Designing an antibody against an archaeal small nuclear ribonucleoprotein

The target is a small nuclear ribonucleoprotein from Archaea: MALRPFDLIHKSLNRVVTVKMKNGASFTGRMLSYDENLNLFLEDARELEVGGREFKSLVLKGGNIVCISPVE

The starting binder is an antibody Fv, with its heavy and light chains each numbered sequentially: VH: QVQLQQSGAELARPGASVKLSCKATGYSFKYSFIQWVKQRPGQGMEWIGAIYPLFDIIRYTQKFKGKATLTADKSSSTAFMQLRSLASEDSAVYYCARLAVPPGGDLIDYWGQGTTLTVSS VL: QAVVTQESALTTSPGETVTLTCRSSTGAVTTSNNPNWVQEKPDHLFTGLIGGTSNRIPGVPARFSGSLIGDKAALTITGAQTEDEAIYFCALRHESNYVFGGGTKLTVL

Every structure and every effect on binding here is a computational judgment about a modelled interface, and none is measured.

In the first step, adding heavy Y31M and heavy V101D to the binder should make binding much weaker. In CDR-H1, heavy Y31 hydrogen bonds to target S69 and the backbone of P70 while resting against V71, and methionine is poorly equipped for such bonds. In CDR-H3, heavy V101 lies against target R46. Aspartate might seem a natural partner for that arginine, but the variant has no reliable placement on the target, and either replacement could be responsible.

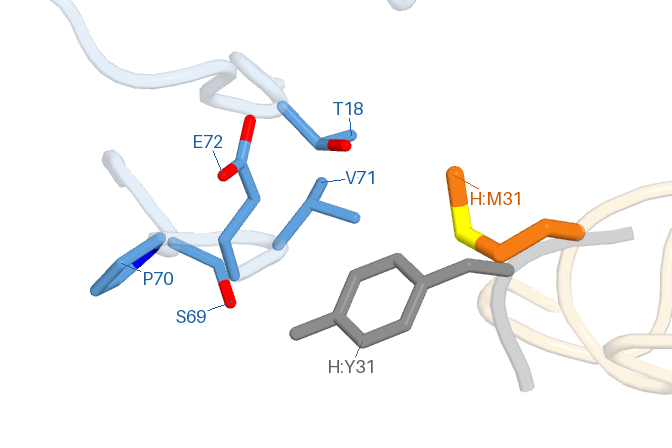
Heavy Y31M beside target S69, P70 and V71, with the old side chain in gray, the new one in orange and the target's residues in blue. The close-ups each come from a single predicted structure, whose polar contacts are dashed; the text goes by what most predictions agree on, which may be fewer bonds.

Next come heavy F55L and light S96D. Put simply, they are predicted to make this binder stick far less tightly. Heavy F55, in CDR-H2, spreads its ring across target strand residues T18, K20, S26 and C67, a patch that leucine would probably cover less well. Light S96, in CDR-L3, hydrogen bonds to the backbone of target V50, and aspartate brings a negative charge to a loop that already carries glutamates. No dependable structure emerges to distinguish these explanations.

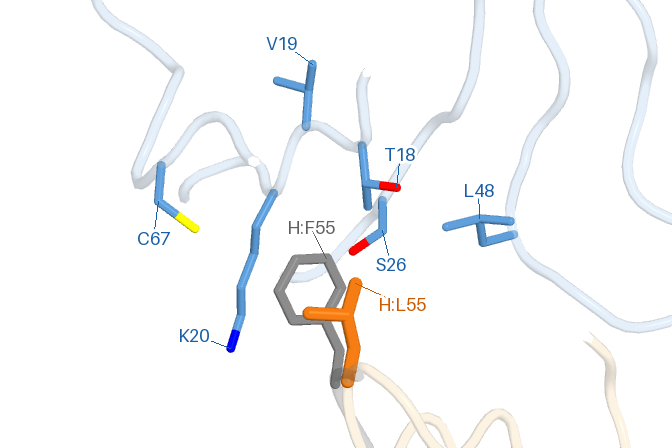
Heavy F55L with target T18, K20, S26 and C67.

The variant with heavy Y31L and heavy V101Y looks, in the prediction, like a far worse binder than the parent sequence. Leucine cannot supply the hydrogen bonds of heavy Y31 to target S69 and P70, while tyrosine needs much more room beside target R46 than valine does. Lost bonds, crowding or both may explain why the complex is left unresolved.

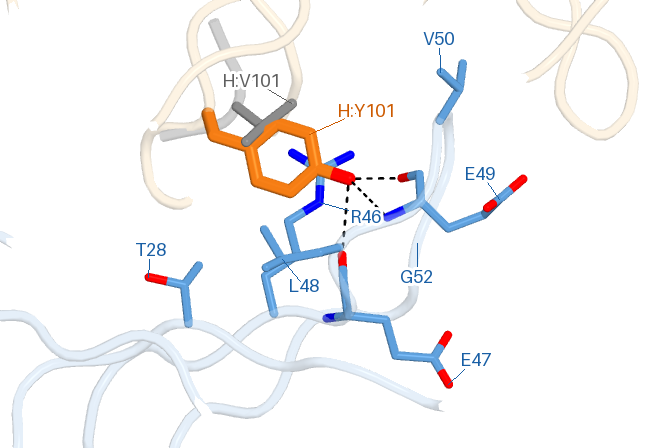
Heavy V101Y with target R46, E47 and L48.

The binder bearing heavy L54E is expected to engage the target less tightly than the parent sequence does. Heavy L54, in CDR-H2, leans on target T18. Glutamate trades that nonpolar contact for a charge that needs water or a polar partner. With no trustworthy pose, we can only infer that it finds too little compensation in this setting.

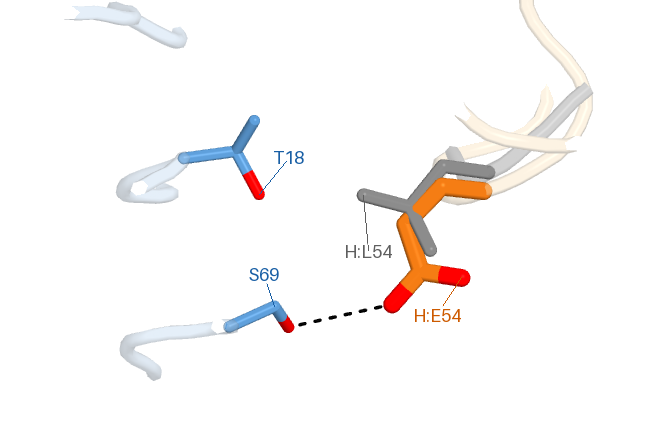
Heavy L54E near target T18 and S69.

If heavy P102R and light S96V are tested together, they should come out far behind the parent sequence. Heavy P102 only grazes target E54, but proline restricts the shape of CDR-H3, and arginine changes both that restraint and the loop's charge. Valine at light 96 has no hydroxyl to offer the backbone of target V50. The binder's position becomes uncertain, so there is no evidence that the arginine reaches the nearby glutamate.

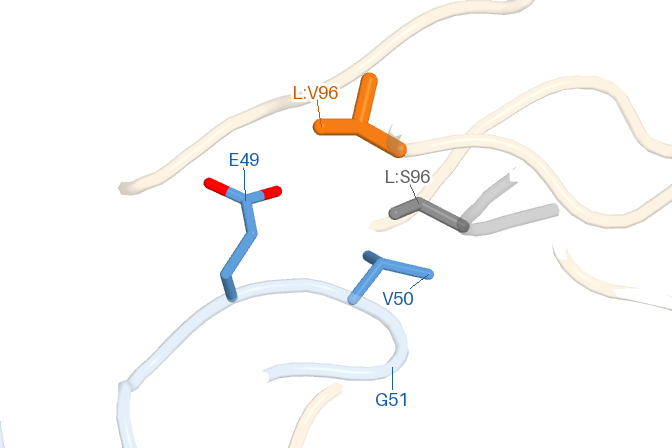
Light S96V beside target E49, V50 and G51.

Against the target, the variant with heavy Y31H and heavy F33Y is predicted to perform better than the parent sequence. Histidine, another ring capable of hydrogen bonding, keeps the bonds to target S69 and P70 and the contact with V71. Heavy F33, also in CDR-H1, lies against target E49 and V50. As tyrosine it lies against L48 and V50 and gains a hydrogen bond to the L48 backbone.

The neighbors adjust too. Heavy Y52 gains a hydrogen bond to target T18, and heavy F55 extends onto V19 and L48, while framework residue heavy W47 loses touch with V50. The added hydroxyl is an appealing explanation, though the gain belongs to the pair. Both replacements enter the parent sequence.

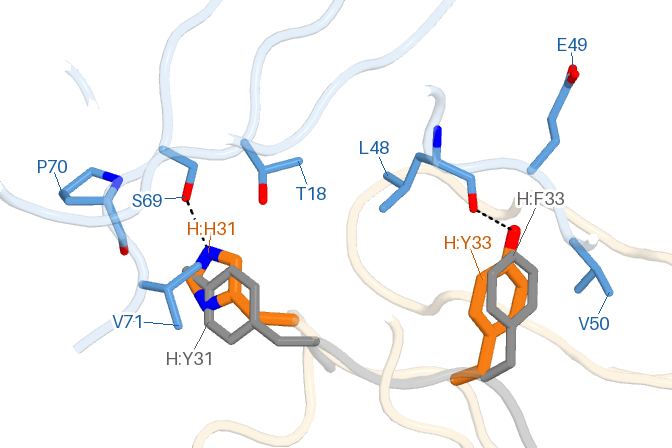
Heavy Y31H and F33Y with target L48, V50, S69, P70 and V71.

Adding heavy Y33S and heavy F55H to this new parent should weaken binding greatly. Serine keeps a hydroxyl, but is probably too short to reach the target L48 backbone or cover V50. Histidine puts a smaller, more polar ring on the broad patch under heavy F55. The variant finds no convincing fit, consistent with a need for bulk at one or both positions.

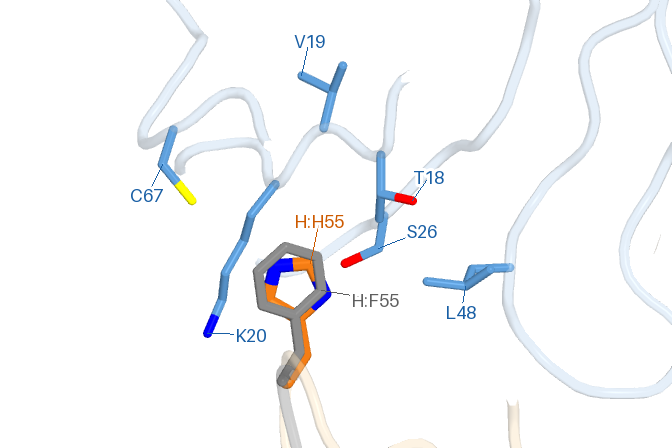
Heavy F55H, laid onto the parent's pose, with target T18, V19, K20, S26, L48 and C67.

Put simply, heavy G104Y with heavy D106R is expected to loosen the binder's hold drastically. Heavy G104 sits at the edge of target E54, where a tyrosine ring could disturb the turn of CDR-H3. Heavy D106 forms a salt bridge with target R46, and arginine would turn that attraction into repulsion. The charge reversal is an obvious suspect, but it is not tried alone, and the resulting geometry is unclear.

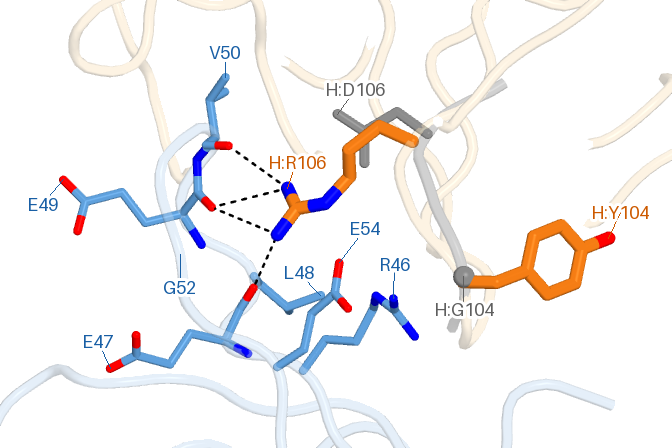
Heavy G104Y and D106R near target R46 and E54.

The light R93G variant looks, computationally, like neither a better nor a worse binder than the parent sequence. Light R93, in CDR-L3, touches target G51 but holds its positive charge near target R46. Glycine removes the repulsion and leaves no lasting contact of its own, while heavy D106 gains a hydrogen bond to the G51 backbone. The gains and losses may cancel, and the parent keeps its arginine.

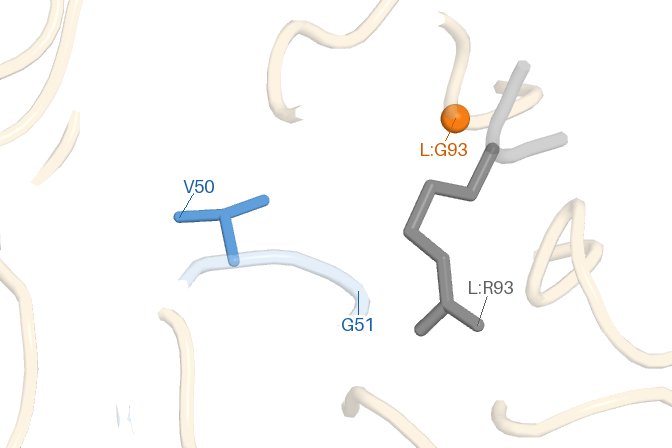
Light R93G near target V50 and G51.

The binder bearing heavy H31Y and heavy V101I is predicted to engage the target far less tightly than the parent does. This is surprising, since tyrosine at heavy 31 makes the same contacts in the starting design as histidine does now, and isoleucine is only a little larger than valine. Space beside target R46 may be tight, or tyrosine may no longer suit its surroundings. The earlier contacts do not settle it, and the new ones cannot be assigned.

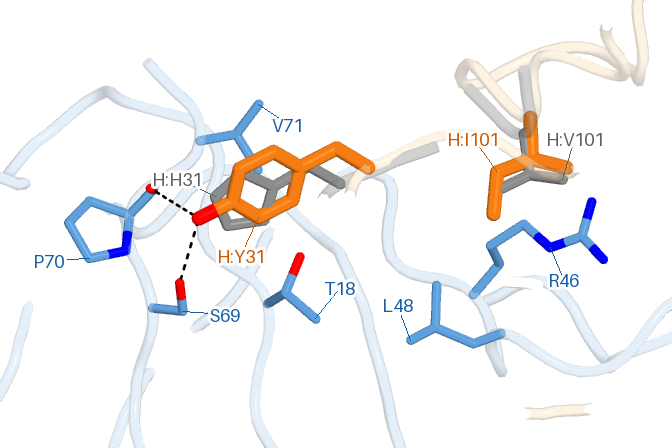
Heavy H31Y and V101I with target R46, L48, S69, P70 and V71.

If heavy L99I and heavy D106G are tested, they should finish well behind the parent sequence, by a large margin. Heavy L99, at the base of CDR-H3, just brushes target V50, and isoleucine moves its branch closer to the backbone. Glycine at heavy 106 removes the salt bridge to target R46 and adds flexibility. Either could unsettle the loop, and no clear binding arrangement remains.

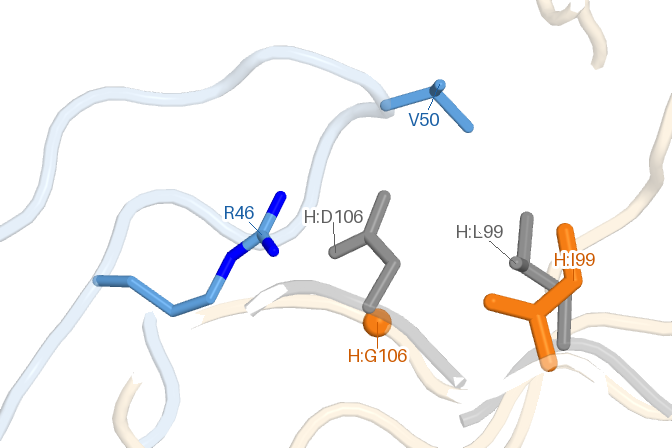
Heavy L99I and D106G, laid onto the parent's pose, with target R46 and V50.

Heavy L99T on its own is predicted to perform far worse against the target than the parent sequence. Losing a faint contact with target V50 hardly explains a variant that cannot be placed with confidence. Leucine may instead support the binder's own structure, a job for which the shorter, more polar threonine could be unsuited.

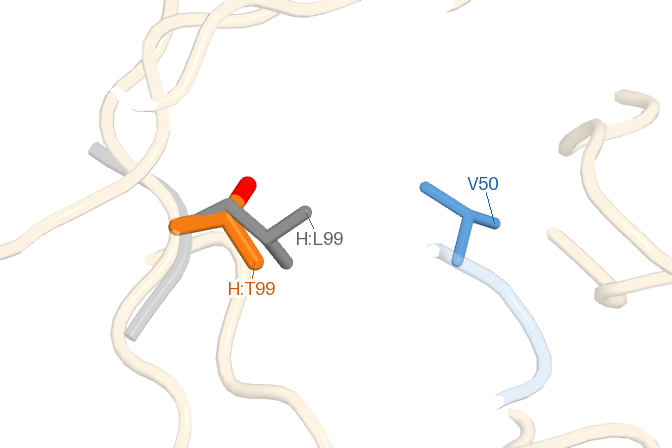
Heavy L99T near target V50.

Adding heavy Y52N should make binding much weaker. Heavy Y52, in CDR-H2, rests on target L48 and hydrogen bonds to T18. Asparagine can form hydrogen bonds too, but lacks the ring's reach and nonpolar face. Its position is unresolved, though this single replacement suggests that polarity alone cannot stand in for tyrosine here.

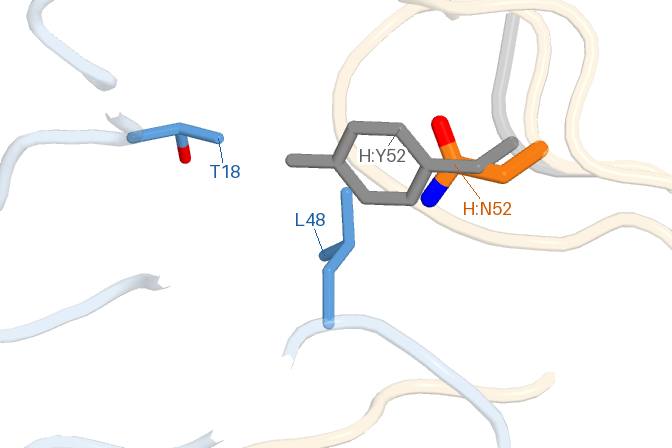
Heavy Y52N with target T18 and L48.

Put simply, heavy L99Y is expected to make this binder stick less tightly. The tyrosine presses against target V50 more fully than leucine does, yet heavy Y52 loses its hydrogen bond to T18. The larger ring may shift its neighbors. With both a smaller and a larger side chain faring worse, leucine seems to be valued for its fit more than for its contact with the target.

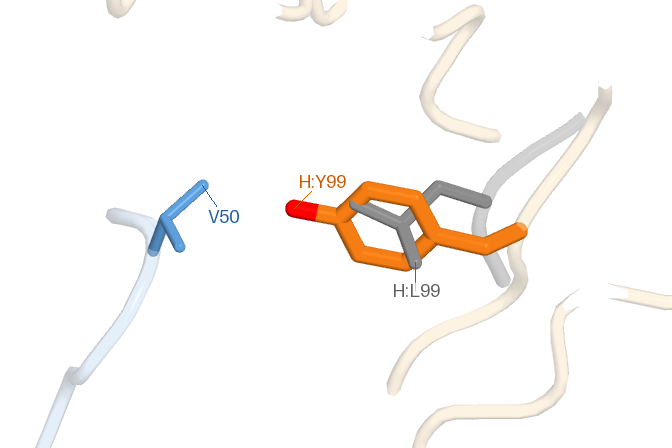
Heavy L99Y beside target V50.

The heavy H31I variant is modelled as a far worse binder than the parent sequence. Isoleucine could in principle pack against target V71, but its side chain cannot hydrogen bond to S69 or the P70 backbone, and no credible pose results. This isolates the position and supports the inference, suggested by the methionine and leucine variants, that a nonpolar side chain is not enough.

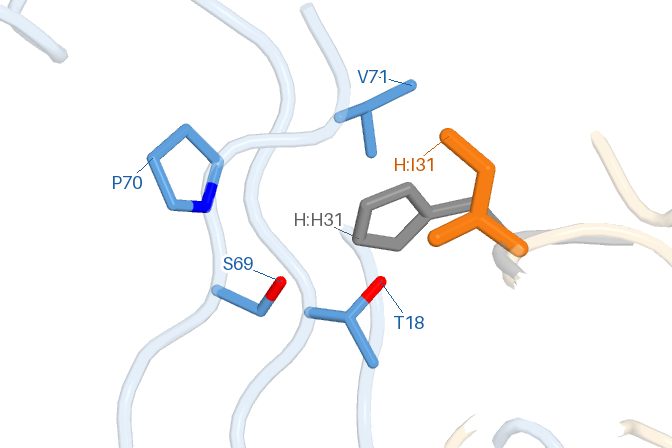
Heavy H31I with target S69, P70 and V71.

The binder bearing heavy P102G and light R93V is predicted to engage the target more tightly than the parent does. Heavy 102 only skims target R46, as either proline or glycine, so any effect there probably comes through loop flexibility. Valine at light 93 removes the positive charge near R46 and lightly touches target V50 and G51. Since removing that charge with glycine makes no clear difference, the benefit may need valine's small nonpolar surface, the freer loop, or both. The pair is carried forward.

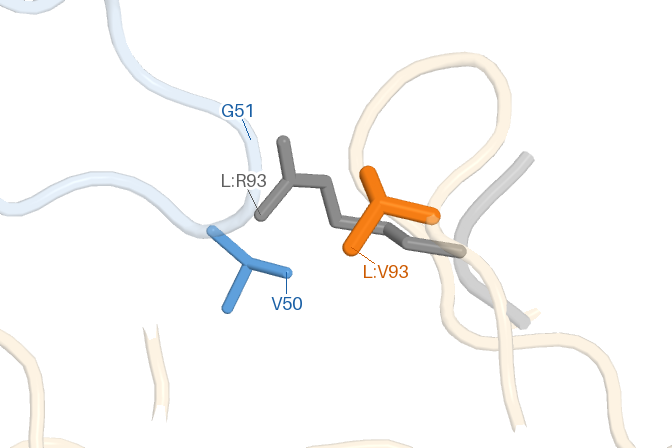
Light R93V near target V50 and G51.

If heavy L54E is tested on this updated parent, it should come out ahead. The glutamate gives up leucine's contact with target T18 to lie against S69 and hydrogen bond to it. Heavy F55 also reaches S69, while heavy Y52 loses its bond to T18.

This is the same replacement that fares worse in the starting design. The intervening changes at heavy 31, 33 and 102 and light 93 may position the binder so that glutamate finds a polar partner, though we cannot tell which of them matters. Heavy E54 joins the parent sequence.

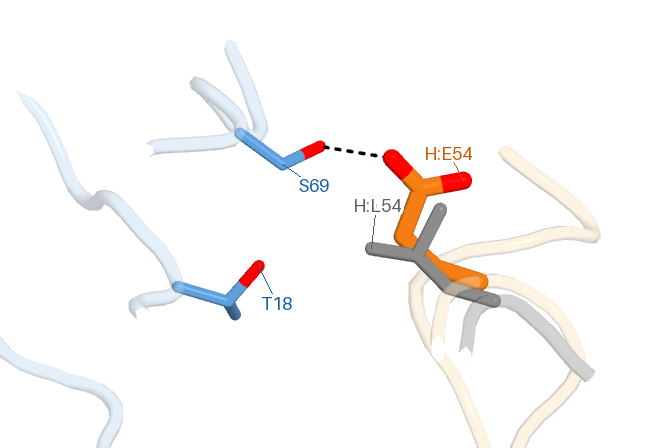
Heavy L54E with target T18 and S69.

Against the target, the variant with light N34H and light N97T is predicted to perform on par with the parent sequence. In CDR-L1, light N34 only skirts target R46, whereas histidine rests on G51 and hydrogen bonds to the backbones of G51 and G52. In CDR-L3, threonine at light 97 loses asparagine's slight contact with V50. Heavy D106 and light V93 also gain contacts with target G51, but heavy P103 leaves D44 and light S96 loses its bond to V50. Contacts seem to be traded without net benefit, and neither replacement is kept.

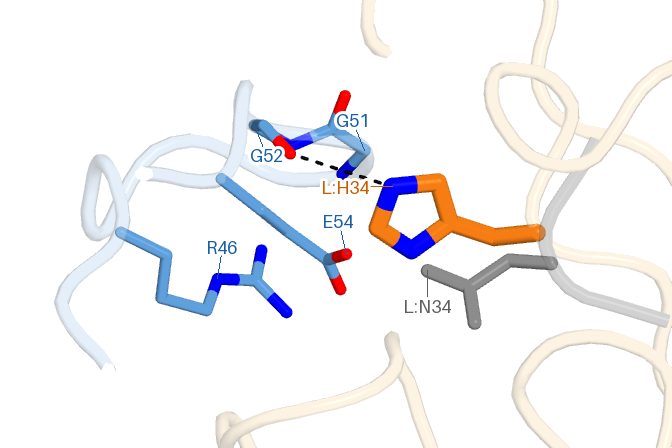
Light N34H with target R46, G51 and G52.

The best design carries heavy Y31H, F33Y, L54E and P102G with light R93V. It is predicted to bind far better than the starting design, with moderate confidence in the modelled interface.

Its sequence is: VH: QVQLQQSGAELARPGASVKLSCKATGYSFKHSYIQWVKQRPGQGMEWIGAIYPEFDIIRYTQKFKGKATLTADKSSSTAFMQLRSLASEDSAVYYCARLAVGPGGDLIDYWGQGTTLTVSS VL: QAVVTQESALTTSPGETVTLTCRSSTGAVTTSNNPNWVQEKPDHLFTGLIGGTSNRIPGVPARFSGSLIGDKAALTITGAQTEDEAIYFCALVHESNYVFGGGTKLTVL

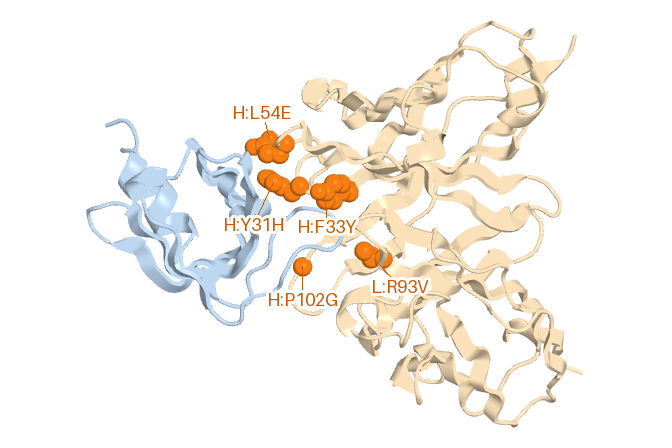
The whole final complex, with the target in pale blue, the binder in pale orange and the side chains that differ from the start as orange spheres.

On the target's strands, the predictions favor a broad nonpolar ring with polar partners alongside. Heavy F55 covers the patch around target T18, K20, S26 and C67. Heavy 31 suits a hydrogen-bonding ring, such as histidine, facing S69, P70 and V71. Glutamate at heavy 54 can also engage S69, but is favored only with the other retained replacements in place.

Along the target's loop, the predictions favor nonpolar cover for L48 and V50 from heavy Y33, Y52 and I57 and light V93 and Y98, with hydroxyls at heavy 33 and light 96 meeting the backbone. Target R46 is met by an acid at heavy 106 and a compact valine at heavy 101. Heavy P103 rests on target D44, and the backbones of heavy G104 and G105 bond to target E54.

The clearest things to avoid, by these predictions, are a nonpolar side chain at heavy 31, a small polar one at heavy 52, and shrinking or enlarging heavy L99. Replacing heavy F55, V101 or D106 also looks risky, though that evidence comes only from paired replacements.